# Side-chain choices in a minibinder for a plasmid killer protein

An aspartate sits among hydrophobic neighbours on a helix of the target, the plasmid maintenance system killer protein from Verrucomicrobiae. A 64-residue minibinder is modelled with two helices lying across this site. All structures here are computed, and every effect comes from comparing modelled interfaces, with nothing measured.

Target sequence: MIKSFSDTTTEKIFRNQPLTKKELRKFGSLNLQKTLARLDILNLSSEKDLLLTPSYHYHTLHNDRYSIDAESRKSKWRITFQWHDDELQDVALVKIEDTHSN

Starting binder: QHLHVPERKRRIFEPVLESEMREFREALAERGVHGREARRKQAAFRAFFIRGFLQWVRRRAAAQ

Co-folded model of the target and the binder:
């Protein structure tokens, strides 16, 4: 389950809230429908479930951060997160980010 | 609560599901998973993905 978000735009996308013009420009290339669907999967997922989903390319980034593809393997967009605790059932500090632009 | 999926939301969902299933099949093939095992994993993922969509529909309804 998603416990928290790292930024307000990611939370707005998950909660289906309207984005500002600045937010829309930042995420202009993102497929919002597909990314929202993957956020819903993340909300259901333990680590075991992500390991059973090879098309998401679940892997470590650094320290406690993990990544799945936000929409497809070919996209630069990622959904990044931490595990809330060592139960690996809940995720925290969820963020949609472009790995090419910091 | 009566959960109803509007036709517009189903129309958006079906192409997304089809895309997800194609990518899942390709990822299994890359890992050498074929035949009955691949079909079983595909069916399980399809069901799991549909649960995620239904959660989104319920979350949307509750935010009203």
């Amino acid at each position: 389950m998603i416990k928290s978000f790292s930024d307000t735009t990611t939370e707005k996308i998950f909660r289906n809230q309207p984005l500002t013009k600045k937010e829309l420009r930042k995420f202009g290339s993102l497929n919002l429908q597909k990314t929202l669907a993957r956020l819903d999967i993340l909300n259901l997922s333990s680590e075991k479930d992500l390991l059973l989903t090879p098309s998401y390319h679940y892997h470590t980034l650094h320290n406690d951060r993990y990544s799945i593809d936000a929409e497809s393997r070919k996209s630069k967009w990622r959904i990044t997160f931490q595990w809330h605790d060592d139960e690996l059932q809940d995720v925290a500090l969820v963020k949609i980010e472009d790995t090419h632009s910091n | 609560q009566h959960l109803h999926v509007p036709e517009r939301k189903r129309r958006i969902f079906e192409p997304v599901l089809e895309s997800e299933m194609r990518e899942f099949r390709e990822a299994l093939a890359e890992r050498g998973v074929h035949g009955r095992e691949a079909r079983r994993k595909q069916a399980a993922f399809r069901a799991f993905f549909i649960r995620g969509f239904l959660q989104w529909v319920r979350r949307r309804a509750a935010a009203q």

Each design makes one replacement in the best design so far and is compared with it.

## The second helix, facing target Ile41 and Asn16

Binder Phe49 rests against target Ala37 and Ile41. What does Phe49Leu do?

Prediction: Predicted affinity decreases, so the starting design stands. Leucine reaches only Ile41, while binder Phe24 loses target Thr53 and binder Phe48 loses target Leu44. Looser packing around the replacement may be the cost in this sequence.

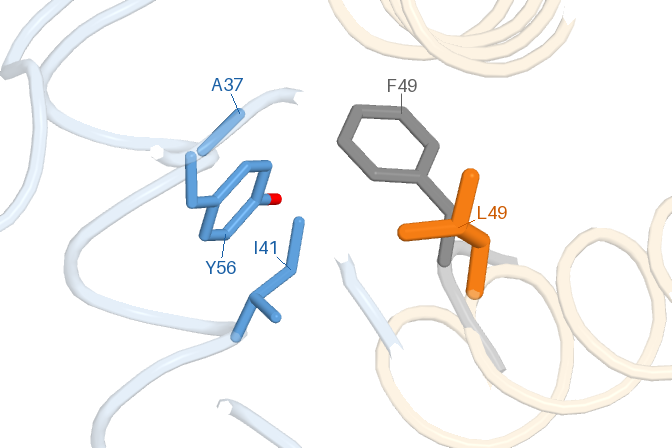
Phe49Leu, with the old side chain in gray, the new one in orange, and target Ala37, Ile41 and Tyr56 in blue. Each close-up shows one of several predicted models, with close polar atoms joined by dashes; the discussion ignores those that don't recur across predictions.

Binder Arg60 only grazes target Asn16. How does Arg60Glu fare?

Prediction: The replacement is computed to be favorable and is carried forward. Glutamate lies against Asn16 and hydrogen-bonds to it, which suggests a better fit to this polar loop.

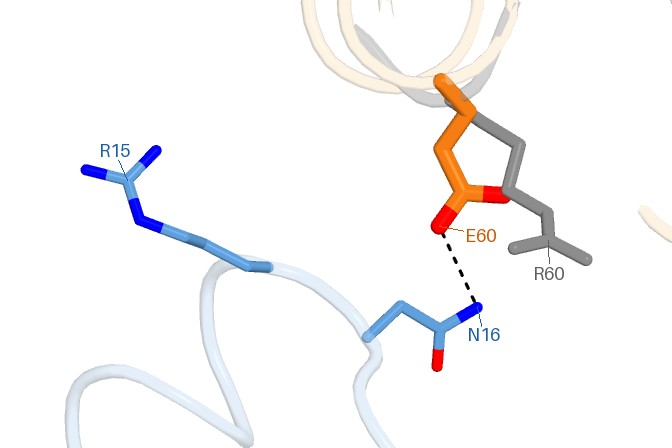
Arg60Glu beside target Arg15 and Asn16.

With Glu60 in place, binder Phe49 still contacts target Ala37 and Ile41. What does Phe49Leu do in this background?

Prediction: Predicted affinity is higher, and Leu49 is kept. Leucine again touches only Ile41, but the neighbouring packing losses do not recur. Binder Gln55 gains a hydrogen bond to the backbone of target Asp40, while binder Glu20 loses its salt bridge to target Lys34. Leucine's own contacts do not explain the reversal, which may reflect how the whole helix settles.

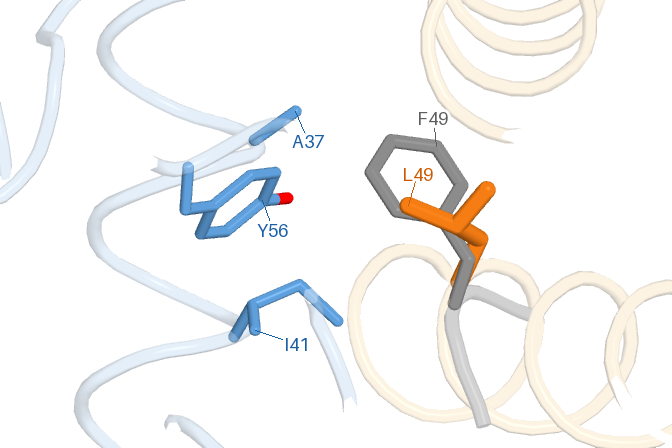
Phe49Leu with target Ala37, Ile41 and Tyr56.

## The target's basic patch

Binder Glu23 forms salt bridges with target Lys34 and Arg38 and touches Ser72. What follows from Glu23Asp?

Prediction: Predicted affinity is about the same, and Glu23 stays. Aspartate gives up Ser72 but keeps the salt bridges, so charge seems to matter more than length.

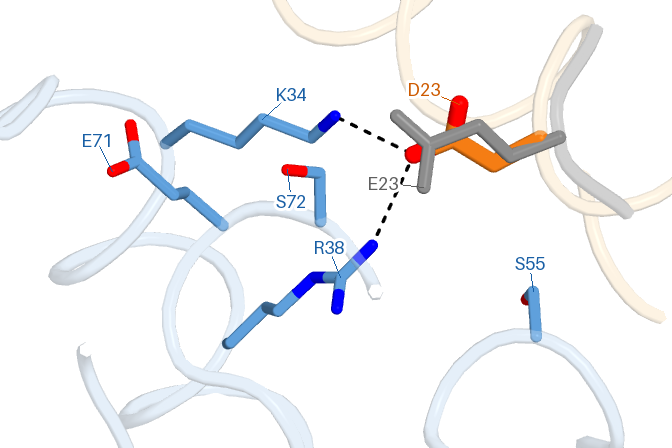
Glu23Asp near target Lys34, Arg38 and Ser72.

## Around target Asp40 and Leu44

Binder Gln55 hydrogen-bonds to target Asn43 and to the backbone and side chain of Asp40, and lies against Asn43 and Leu44. What is the effect of Gln55Tyr?

Prediction: Predicted affinity decreases sharply, and Gln55 is retained. Tyrosine keeps only the Leu44 contact. Other contacts shift too, and binder Glu20 loses its hydrogen bond to target Tyr56. The bulky ring probably cannot fit where the amide bonded.

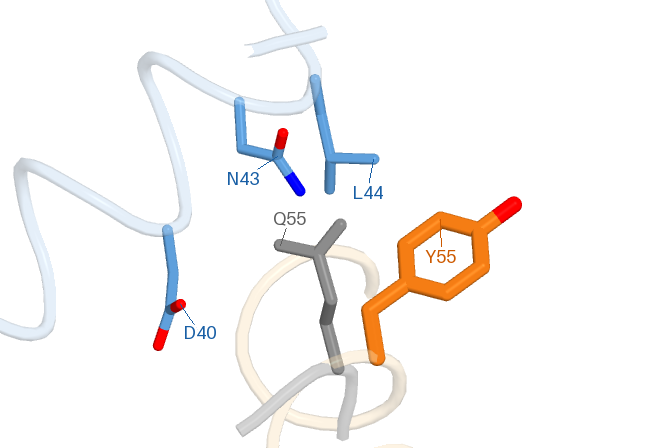
Gln55Tyr with target Asp40, Asn43 and Leu44.

Binder Trp56 leans on target Leu36. How does Trp56Lys compare?

Prediction: The predicted effect is neutral, so lysine is not adopted. It touches target Leu36 and Asp40, without a salt bridge to the latter. Binder Glu20 regains its bridge to target Lys34 as other contacts lapse. The large indole appears dispensable.

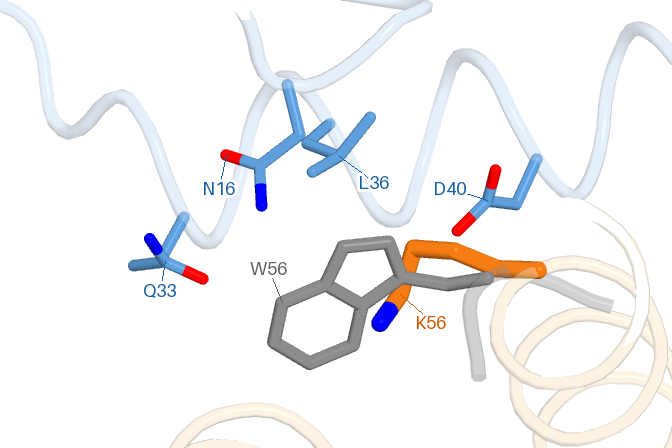
Trp56Lys among target Asn16, Gln33, Leu36 and Asp40.

Starting again from binder Trp56 against target Leu36, what does Trp56Asn do?

Prediction: This design is more likely to bind, by the model, and becomes the best design so far. Asparagine leaves Leu36, sits against target Asp40, and hydrogen-bonds to it and to Asn16. Binder Glu20 also recovers its bridge to target Lys34. Binder Gln55 loses its bond to the Asp40 backbone and binder Glu60 its bond to Asn16, but an amide linking the target's loop and helix plausibly outweighs these losses.

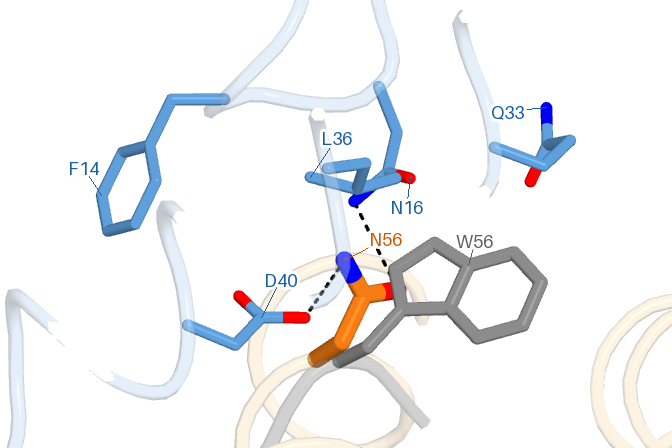
Trp56Asn with target Asn16, Leu36 and Asp40.

Binder Phe48 nestles against target Ile41, Leu44 and Asp49. What happens with Phe48Tyr?

Prediction: Predicted affinity hardly moves, and Phe48 remains. Tyrosine preserves the packing and adds hydrogen bonds to target Ser45 and the Leu44 backbone, while binder Glu20 loses its bridge to target Lys34. The new bonds may only repay the cost of taking the hydroxyl out of water.

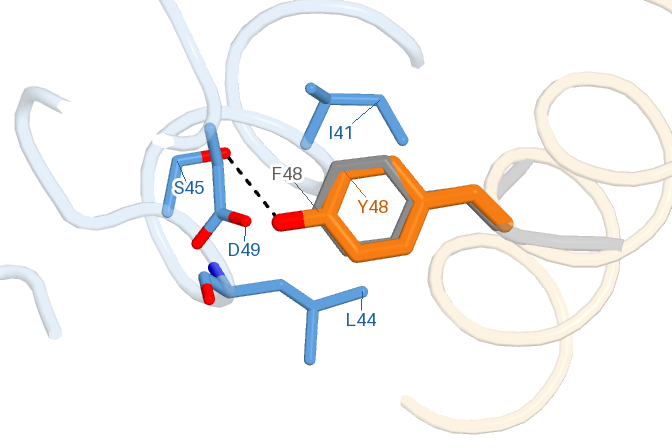
Phe48Tyr with target Ile41, Leu44, Ser45 and Asp49.

## From target Asn16 across to Ile41

Binder Lys9, on the first helix, makes only glancing contact with target Asn16. How does Lys9Tyr fare?

Prediction: The predicted effect is negative, so Lys9 stays. Tyrosine finds no lasting partner on the target. Binder Asn56 picks up target Leu36, and binder Glu20 lies less closely against target Arg38, but these changes offer no clear explanation.

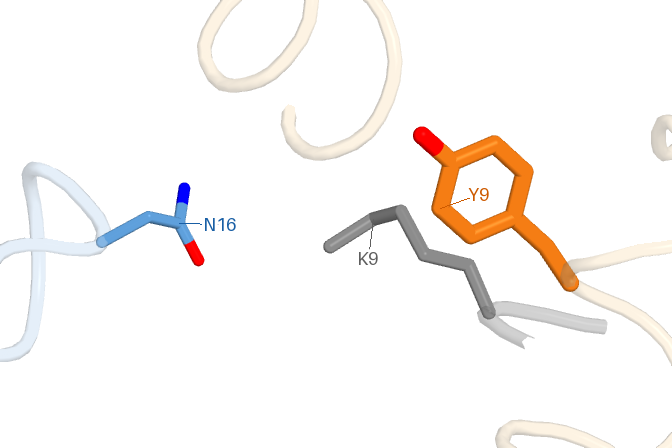
Lys9Tyr and target Asn16.

Binder Leu49 touches target Ile41. What is the result of Leu49Tyr?

Prediction: Predicted affinity is lower, and leucine is retained. Tyrosine reaches target Ala37 as well as Ile41, and binder Phe24 regains target Thr53. However, binder Val16 and Glu20 lose packing against target Gln33 and Arg38, respectively. In this background, the larger, more polar side chain may shift the first helix.

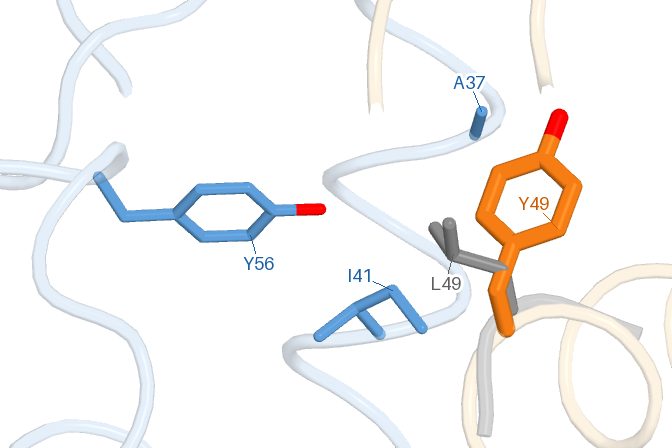
Leu49Tyr with target Ala37, Ile41 and Tyr56.

Binder Arg59 forms a salt bridge with target Asp40, lies against Phe14 and hydrogen-bonds to the Phe14 backbone. What does Arg59Glu do?

Prediction: It is computed to be strongly unfavorable and is not kept. Glutamate loses all of those contacts and merely brushes target Asn43. Binder Asn56 and Glu60 also let go of target Asn16. Repulsion from Asp40 probably compounds the loss of arginine's reach and hydrogen-bond donors.

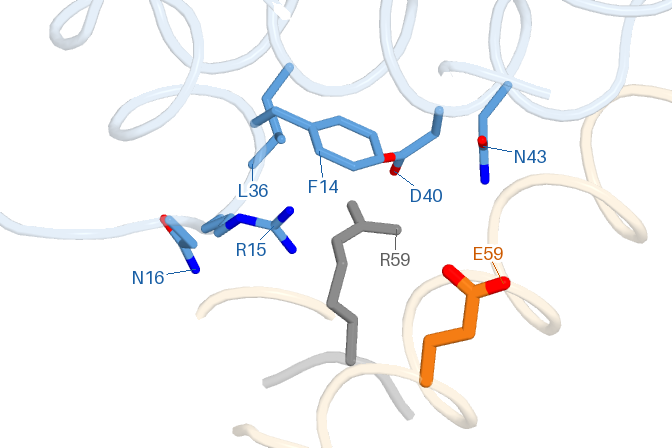
Arg59Glu among target Phe14, Asn16, Asp40 and Asn43.

## The first helix and the target's positive charges

Binder Glu30 makes a salt bridge with target Arg73. How does Glu30Asp compare?

Prediction: Predicted affinity is essentially unchanged, and Glu30 stays. The shorter aspartate has no stable target contact, which suggests that this bridge to a loop contributes little.

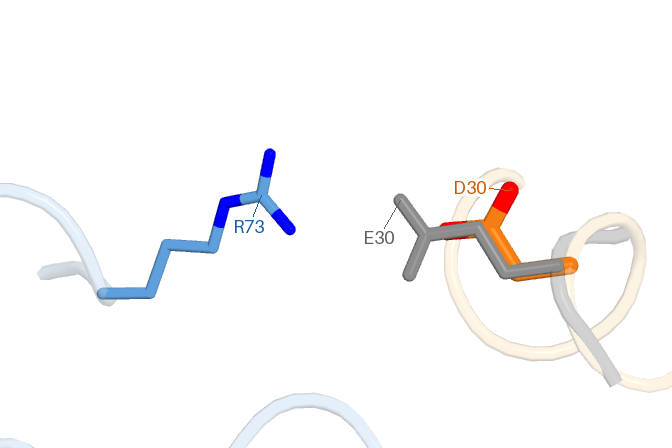
Glu30Asp and target Arg73.

Binder Glu23 pairs with the charges of target Lys34 and Arg38. What follows from Glu23Arg?

Prediction: The design is far less likely to bind, by the model, and is set aside. The binder cannot be placed reliably, so no new contacts can be described. Since aspartate is tolerated here, repulsion between arginine and the basic patch is the likely cause.

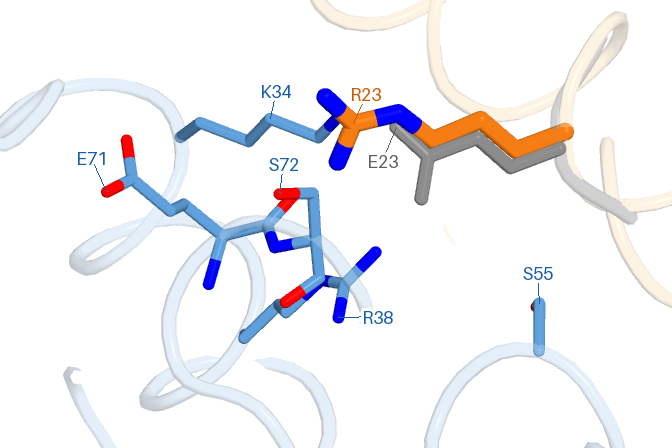
Glu23Arg, laid onto the earlier design's pose, near target Lys34, Arg38 and Ser72.

## The second helix, near target Asn16 and Leu52

Binder Glu60 now rests against target Asn16 without a hydrogen bond. What is the effect of Glu60Arg?

Prediction: Predicted affinity decreases, so Glu60 is kept. Arginine also touches Asn16, but binder Asn56 loses its hydrogen bond to that residue, and binder Glu20 loses packing against target Arg38. Glutamate's advantage thus seems to go beyond a bond of its own, perhaps because a negative charge better suits nearby target Arg15.

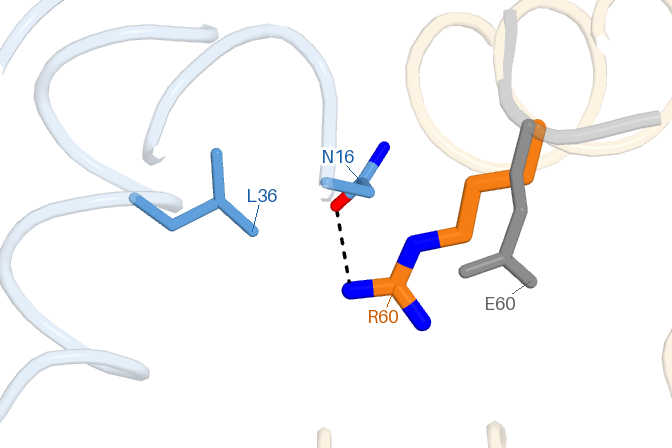
Glu60Arg with target Asn16 and Leu36.

Binder Lys41 just skims target Leu52. What happens with Lys41Leu?

Prediction: The replacement is computed to be about neutral and is not adopted. Leucine makes no persistent target contact, and binder Glu20 loses packing against target Arg38. The position probably lies too far out for a hydrophobic side chain to help.

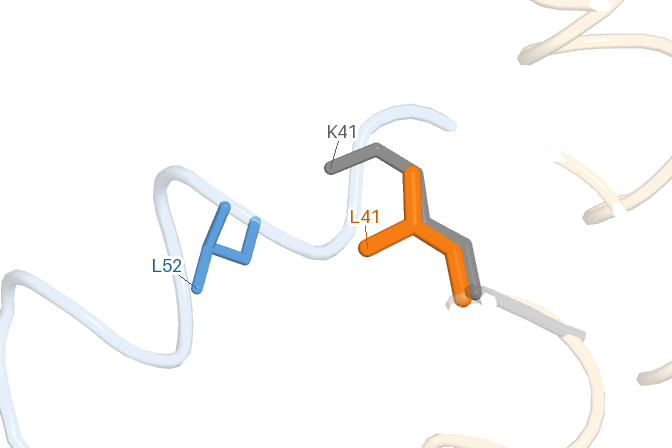
Lys41Leu and target Leu52.

Binder Asn56 hydrogen-bonds to target Asn16 and Asp40 and sits against the latter. How does Asn56Gln fare?

Prediction: Predicted affinity holds about level, and Asn56 stays. Glutamine keeps the bond and contact with Asp40 and reaches target Leu36, while binder Glu60 takes over the bond to Asn16. Either amide seems able to support this polar network.

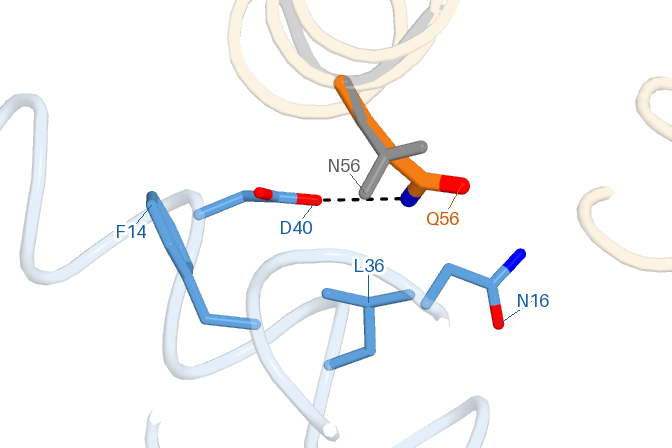
Asn56Gln among target Phe14, Asn16, Leu36 and Asp40.

## The interface as a whole

The best design overall carries Phe49Leu/Trp56Asn/Arg60Glu. Its predicted affinity is far higher than that of the starting binder, and its interface is modelled with confidence.

Final binder: QHLHVPERKRRIFEPVLESEMREFREALAERGVHGREARRKQAAFRAFLIRGFLQNVRREAAAQ

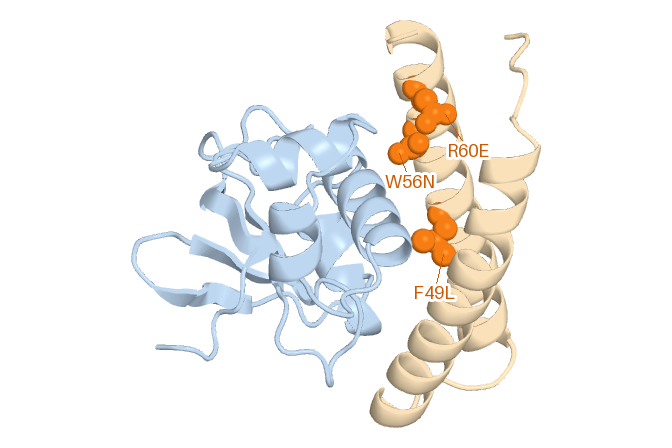
The final complex, with the target in pale blue, the binder in pale orange and the side chains that differ from the start as orange spheres.

The predictions favor a binder that matches the target's charges, with an acid of either length at position 23 facing target Lys34 and Arg38, and arginine at 59 facing target Asp40 and Phe14. Around target Asp40 and Asn16, they favor glutamine over tyrosine at binder position 55, an amide at 56, and glutamate over arginine at 60.

Near target Ile41, the model accepts phenylalanine or tyrosine at binder position 48 and prefers leucine at 49 once Glu60 is present. Binder Glu20 also engages the basic patch, and binder Phe24 and Phe45 cover the target's Thr53 to Tyr56 stretch, though no design varies these residues. The replacements at binder positions 30 and 41 make little predicted difference.

By the model, the main things to avoid are charge reversal at binder positions 23 and 59 and tyrosine at 55. Tyrosine at 9 or 49 and arginine at 60 carry smaller but clear predicted costs.